The starting design is a nanobody against the ferric uptake regulation protein of Acinetobacter, and it sits with its three CDR loops against a mostly helical patch of the target.

Target sequence: MTQAQQRLKKAGLKVTQTRIAVLTLLENQTEIFTVKQVYQKLYKNFNKLSLATVYRVIKDLEAAGLIVQQQFYRGDARYSAVDVAESQVLQIKCVMEDHLNQAQFIDSLQDLLQTFNIHLLEIEFNTGNDPKLQTLGI

Starting nanobody: QVQLVESGGGLVQAGGSLRLSCAASRSDVNVLLIGWYRQAPGKQRELVADIRDDGDTRYADSVKGRFTIARDNAKNTAYLQMNSLKPEDTAVYYCNAFVLDGTLIDLWGQGTQVTVSS

Predicted starting complex, target first:
Amino acid sequence: MTQAQQRLKKAGLKVTQTRIAVLTLLENQTEIFTVKQVYQKLYKNFNKLSLATVYRVIKDLEAAGLIVQQQFYRGDARYSAVDVAESQVLQIKCVMEDHLNQAQFIDSLQDLLQTFNIHLLEIEFNTGNDPKLQTLGI
Amino acid sequence: QVQLVESGGGLVQAGGSLRLSCAASRSDVNVLLIGWYRQAPGKQRELVADIRDDGDTRYADSVKGRFTIARDNAKNTAYLQMNSLKPEDTAVYYCNAFVLDGTLIDLWGQGTQVTVSS
């Protein structure tokens, strides 16, 4: 019995070939995958595998605590096994002296971060009663 | 940006019925999967039902035979018919959709309270 089969059984999930394949893929990689990337890695191994089916499996595994989601700013959600999910977090604290175009700033920041393989998870503008503060984070 | 617009819910006596509705705010996106999760106080969120764009449905065992999910692809809208409601169905019901709009987006509604009194 593979490690994936044992973890599915321990979590109380029916052991299916799709669940084994998704969990095995995520457990054997250090990468963080989108649903589309999981689908692209697996679709040739299954008859009629769909994106929606992969998504259903991923949500079941997440609800069972076997994988974790990381939501990137303006990117697709990504998933990894719990053992792989440890990430290094970069924090940057700034003081703004003037108003800035937040959308333009975020776009430029994402472009810069991408050149260093850094992914923006969230950005917080602490302005007190700003009604858009919550729309800039997950 | 695309959002989910939820409607329905409320207070109903045991044995009654309610119908929830969830619509994507734009018709020009592809809703690959749409459905409902529910969360009762002090419990983890659980799947209730979902439906793929090809019509394939899935139900939690606790609601099979009582709940029916359907969708209208032209309106990007899903409907959850909840019959024979029980007090244990009391929860906040969250619409969830997996949407393709250039990128793949995981959308959640704000939630709708369903209360079933004995």

Residues are numbered sequentially along each chain, not by an antibody scheme. Every structure and every effect on binding here is computed, not measured.

In CDR2, Asp50 and Asp56 form salt bridges with the target's Arg56. The binder's Arg52 and Arg58 crowd that same arginine, and Arg58 also pairs with the target's Asp60. In CDR3, Asn96 and Asp106 hydrogen-bond to the target's Tyr55, while Phe98 covers its Val35, Leu51 and Tyr55. Leu33 in CDR1 touches both Tyr55 and Arg56. All edits are to the binder, and "the parent" is the best design so far.

Trial 1 is Arg52Tyr + Leu104Asn + Asp106Ser, and its predicted effect on binding, judged against the parent, is a large reduction. The edits remove the arginine that hydrogen-bonds to the target's Thr53, a leucine against its Lys36 and Leu51, and an acid paired with its Lys59. The variant has no reliable pose, so here and in similar cases, explanations are inferences from the parent's contacts.

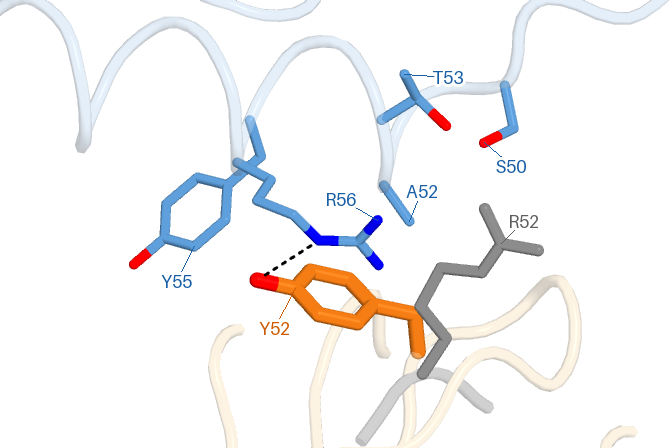
Arg52Tyr beside the target's Ala52, Thr53 and Arg56, with the old side chain gray, the new one orange and target residues blue. Here and below, any dashes link polar atoms that lie close in one sampled model; the discussion ignores those that don't recur across predictions.

In trial 2, Leu33Met + Thr57Gln + Arg58Tyr weakens predicted binding, and the placement becomes uncertain. Position 57 only grazes the target. A likelier cost is that tyrosine cannot replace the salt bridge to the target's Asp60, though a more flexible side chain at 33 may contribute.

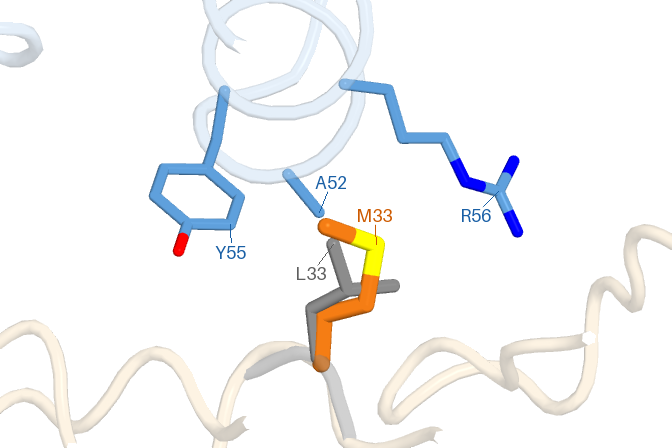
Leu33Met laid onto the parent's pose, near the target's Ala52, Tyr55 and Arg56.

Trial 3, Leu32Ile + Ile51Arg + Arg58Tyr + Leu104Asp, likely disfavors complex formation. No clear pose emerges. The bridge to the target's Asp60 is again given up, and position 104 brings a charge to the target's Leu51, which nearby Lys36 may not offset.

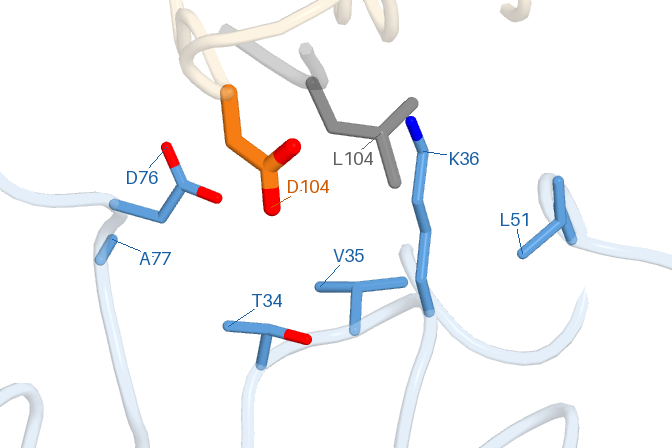
Leu104Asp among the target's Val35, Lys36, Leu51 and Asp76.

Trial 4 evaluates Thr103Pro + Leu104Ile + Asp106Trp, which hurts modelled binding and leaves the pose unsettled. Tryptophan cannot reproduce the acid's pairing with the target's Lys59, and proline may restrict the shape of CDR3.

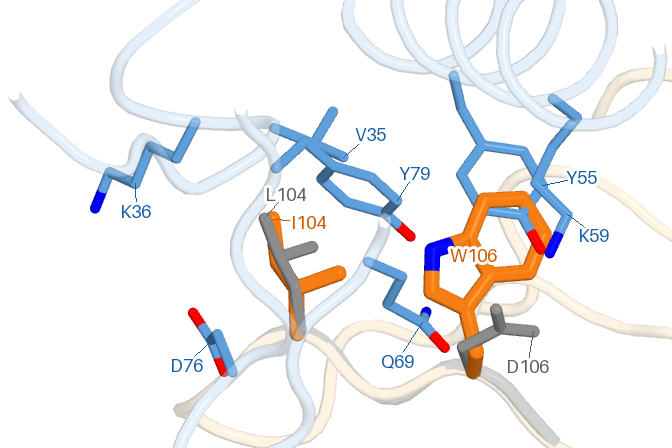
Asp106Trp and Leu104Ile on the parent's pose, with the target's Val35, Lys36, Tyr55 and Lys59.

Trial 5 is Thr57Trp + Asn96Phe + Thr103Asp, and its predicted effect on binding is an improvement. Position 96 trades its hydrogen bond to the target's Tyr55 for ring contact, which may suit that aromatic surface. Trp57 only brushes the target's Arg56, as threonine did, and Asp103 makes no lasting contact, so the contacts do not fully explain the gain. All three edits carry forward.

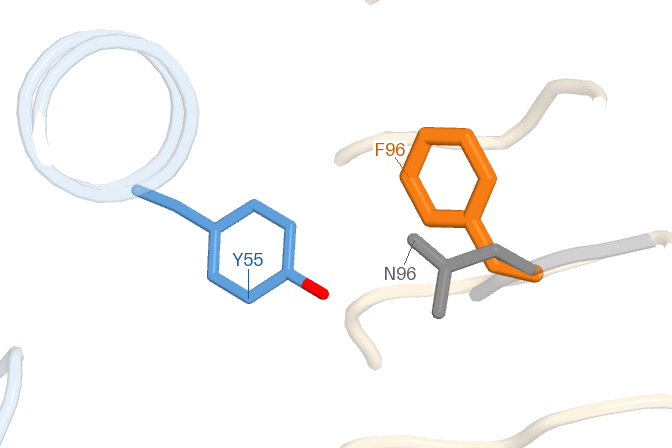
Asn96Phe next to the target's Tyr55.

In trial 6, Arg52His + Asp56Glu + Phe96Ile sharply weakens predicted binding, with no dependable pose. Glutamate keeps the charge at 56, but its extra length may spoil the geometry with the target's Arg56. Isoleucine also removes the ring beside the target's Tyr55.

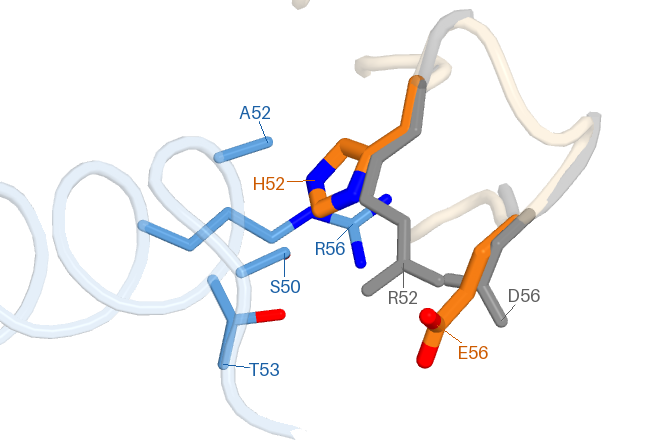
Arg52His and Asp56Glu overlaid on the parent's pose, near the target's Ala52, Thr53 and Arg56.

Trial 7, Asp56Arg + Phe96Tyr + Asp106Arg, likely disfavors complex formation strongly. The variant cannot be placed with confidence. Two acids become positive charges, one facing the target's Arg56 and one near its Lys59, so repulsion is a plausible cause.

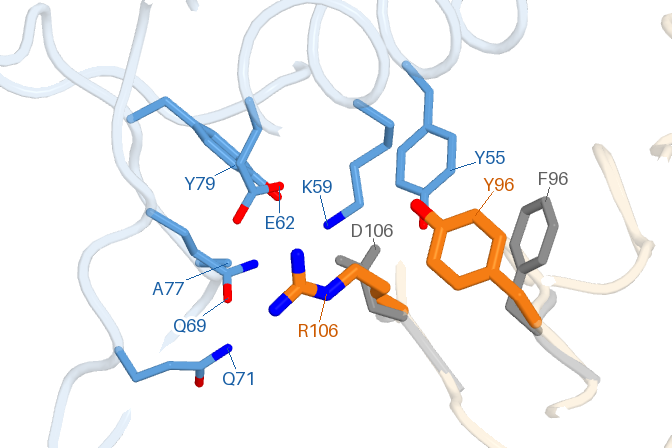
Asp106Arg and Phe96Tyr on the parent's pose, with the target's Tyr55, Lys59 and Glu62.

Trial 8 evaluates Asp50Gly + Arg58Thr + Phe96Tyr, which hurts computed binding badly and yields no firm pose. CDR2 loses its salt bridges from position 50 to the target's Arg56 and from 58 to its Asp60. That could explain the drop whatever the tyrosine does.

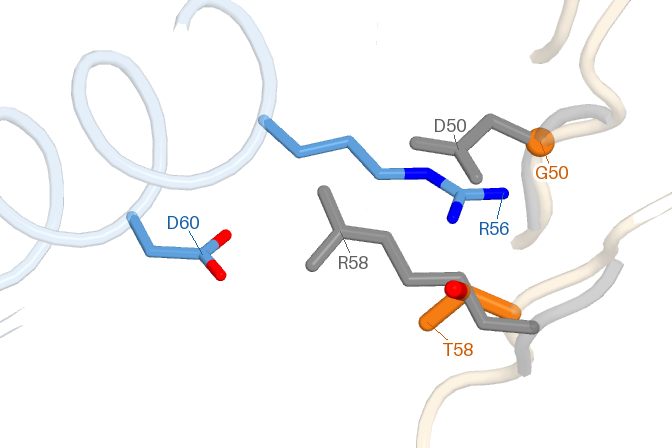
Arg58Thr and Asp50Gly laid onto the parent's pose, beside the target's Arg56 and Asp60.

Trial 9 is Leu33Asp + Asp50Glu + Ile51Ala + Asp56Gln, and its predicted effect on binding is a large reduction. The pose is unresolved. One acid serving the target's Arg56 is lengthened and the other neutralized, while a charge replaces the leucine against its Tyr55. Simply having acids near the arginine seems insufficient.

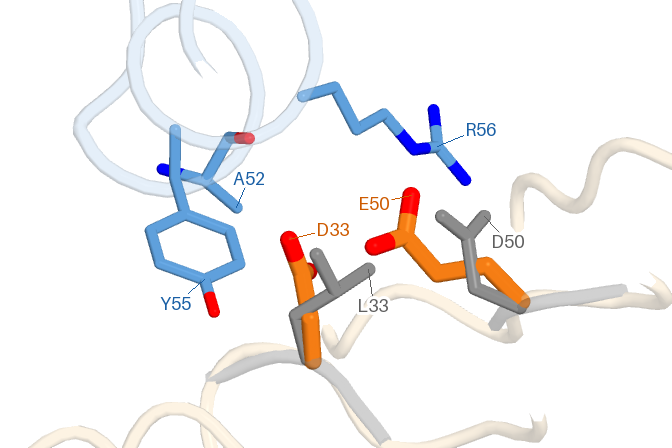
Leu33Asp and Asp50Glu on the parent's pose, near the target's Ala52, Tyr55 and Arg56.

In trial 10, Leu33Val + Asp56Asn + Arg58Phe + Phe98Val greatly weakens predicted binding, leaving no trustworthy pose. The charges that pair with the target's Arg56 and Asp60 from positions 56 and 58 disappear, and two hydrophobic side chains by its Tyr55 shrink. Their separate effects cannot be told apart.

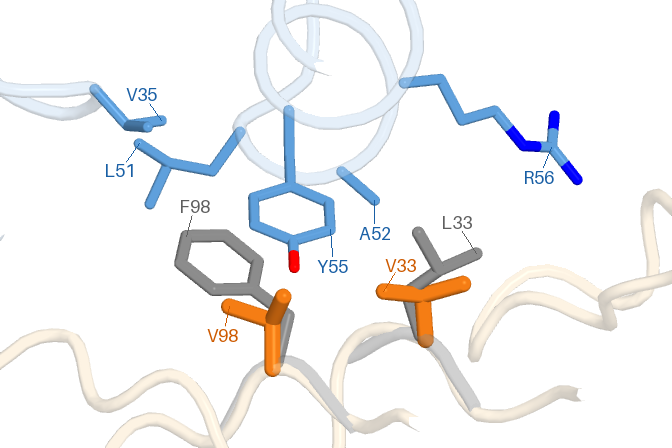
Phe98Val and Leu33Val overlaid on the parent's pose, with the target's Val35, Leu51, Tyr55 and Arg56.

Trial 11, Leu32Lys + Arg58Asn + Phe96Leu + Asp106Glu, likely disfavors complex formation by a wide margin. No convincing placement results. Lysine puts a charge where leucine rests on the target's Leu51, the bridge to its Asp60 goes, and positions 96 and 106 both change shape against its Tyr55.

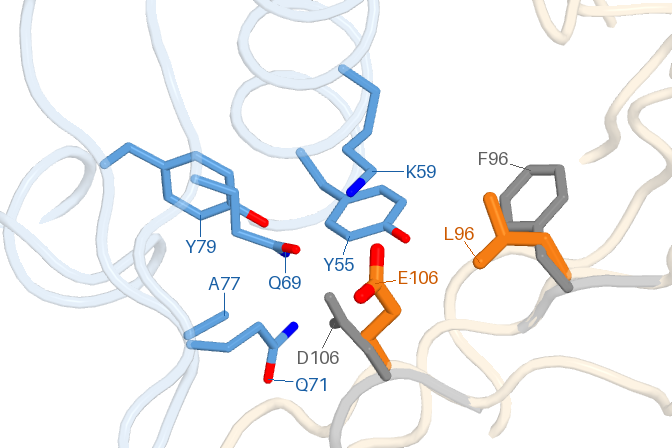
Asp106Glu and Phe96Leu on the parent's pose, near the target's Tyr55, Lys59 and Gln69.

Trial 12 evaluates Leu32Pro + Leu33Trp + Asp50Ala, which hurts modelled binding severely, with the pose in doubt. Alanine deletes a salt bridge to the target's Arg56. Proline may distort CDR1, and tryptophan may be too large for the space by the target's Tyr55.

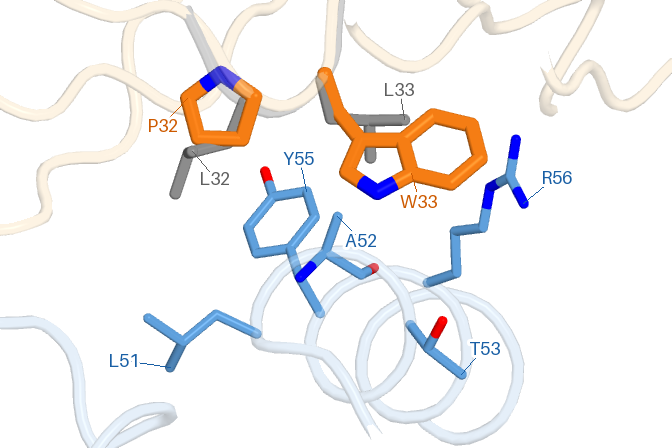
Leu33Trp and Leu32Pro laid onto the parent's pose, beside the target's Leu51, Tyr55 and Arg56.

Trial 13 is Leu32Asn + Leu33Phe + Ile51Gln + Asp106Ser, and its predicted effect on binding is a large reduction. Again no pose stands out. The charged residues of CDR2 are untouched, so the cause may be a polar group against the target's Leu51, extra bulk at 33, or the loss of the acid at 106.

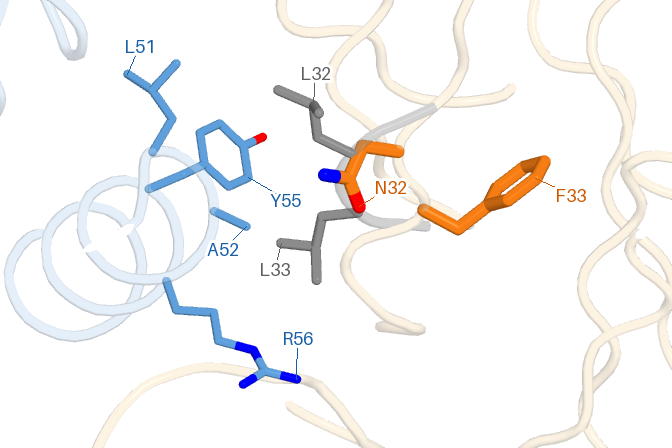
Leu32Asn and Leu33Phe on the parent's pose, with the target's Leu51, Ala52, Tyr55 and Arg56.

In trial 14, Phe96Asn + Phe98Gly + Leu104Phe greatly improves predicted binding. Asn96 recovers its hydrogen bond to the target's Tyr55. Position 98 gives up most of its contact, while Phe104 now spans the target's Val35, Lys36 and Tyr55, where leucine reached only Lys36 in the parent.

New backbone hydrogen bonds run from the binder's Ala97 to the target's Tyr55 and from its Gly102 to the target's Lys36, and its Leu32 gains contact with the target's Ala52. Removing the ring at 98 may let CDR3 settle closer, though no variant isolates that edit. This becomes the parent.

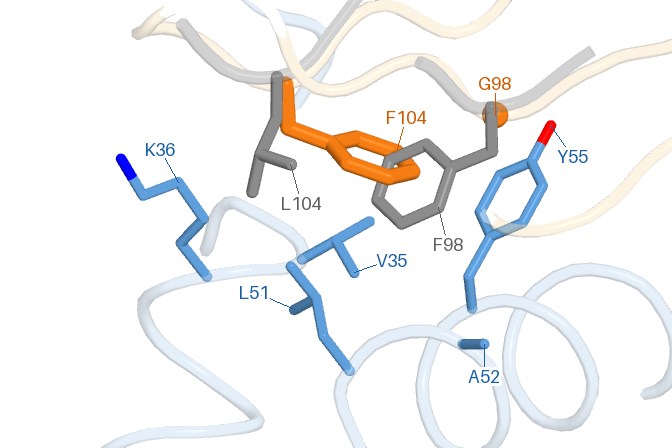
Leu104Phe and Phe98Gly near the target's Val35, Lys36, Leu51 and Tyr55.

Trial 15, Leu32Val + Leu33Val + Arg52Asp + Phe104Leu, likely favors complex formation. Position 52 loses its hydrogen bond to the target's Thr53 but swaps a like-charge encounter with the target's Arg56 for a salt bridge, an appealing explanation for some of the gain. The valines keep the CDR1 contacts, and Val33 adds the target's Ala52.

Leu104 lies on the target's Val35, Leu51 and Tyr55, and the backbone of Gly98 now hydrogen-bonds to that tyrosine. Asp106 comes near the target's Glu62, a possible small cost. All four edits are kept, including Leu33Val, which had been part of a losing set in trial 10.

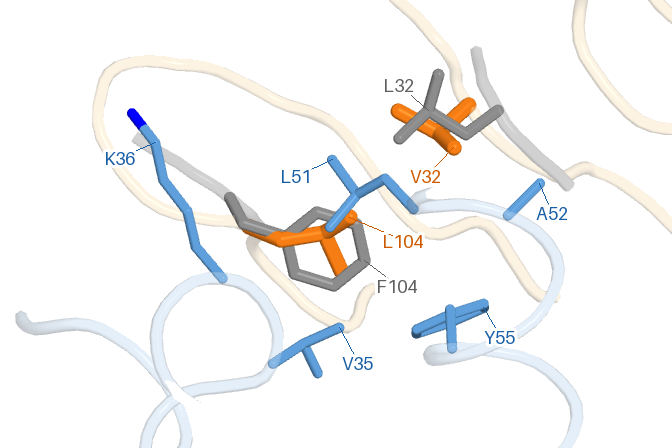
Phe104Leu and Leu32Val among the target's Val35, Leu51, Ala52 and Tyr55.

Trial 16 evaluates Arg58Pro + Asn96Asp + Gly102His, which hurts computed binding badly and leaves no credible pose. Proline removes the bridge to the target's Asp60, and aspartate puts a charge where an amide bonds to its Tyr55. Histidine may disturb the backbone shape that reaches its Lys36. The parent stays.

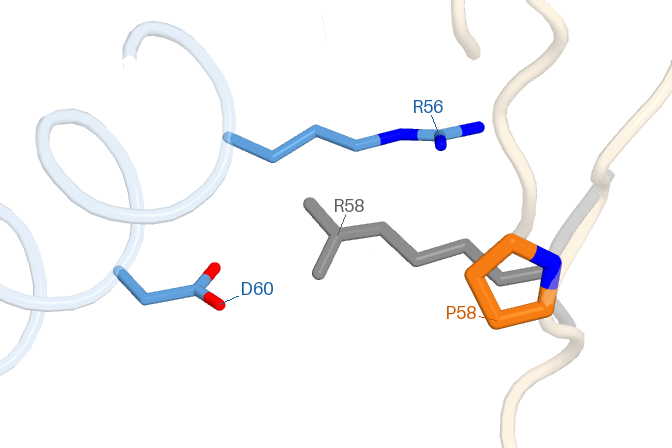
Arg58Pro laid onto the parent's pose, beside the target's Arg56 and Asp60.

The best design overall is the one from trial 15: QVQLVESGGGLVQAGGSLRLSCAASRSDVNVVVIGWYRQAPGKQRELVADIDDDGDWRYADSVKGRFTIARDNAKNTAYLQMNSLKPEDTAVYYCNAGVLDGDLIDLWGQGTQVTVSS

It differs from the start by Leu32Val + Leu33Val + Arg52Asp + Thr57Trp + Phe98Gly + Thr103Asp, with positions 96 and 104 back at their original residues. Its predicted binding is far better than the start's, although the interface is only moderately confident. In this model, the binder's Asp103 hydrogen-bonds to the target's Thr34, Leu100 rests on the target's Leu51, and framework Tyr37 leans on the target's Lys59.

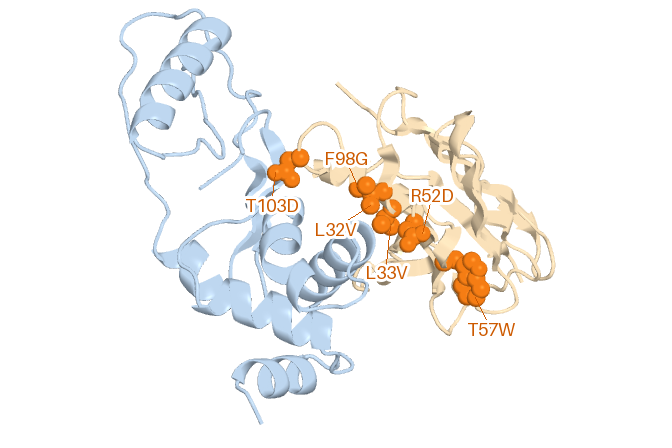
The final complex, with the target pale blue, the binder pale orange and side chains that differ from the start as orange spheres.

The predictions favor a binder built around the target's Arg56 and Tyr55. For Arg56, that means short acids at binder positions 50, 52 and 56, with Arg58 kept to reach the target's Asp60. For Tyr55, it means hydrogen bonds from Asn96, Asp106 and the CDR3 backbone, with glycine at 98 apparently leaving room. Asp106 also pairs with the target's Lys59. The target's Val35, Leu51 and Ala52 suit modest aliphatic side chains, here valines at 32 and 33 and leucines at 100 and 104.

Every set that replaced the binder's Asp50, Asp56, Arg58 or Asp106 fared worse, as did every set with a polar residue at 32 or 104, or an aromatic or acid at 33. Those edits always came with others, so they are patterns to avoid rather than proven individual effects.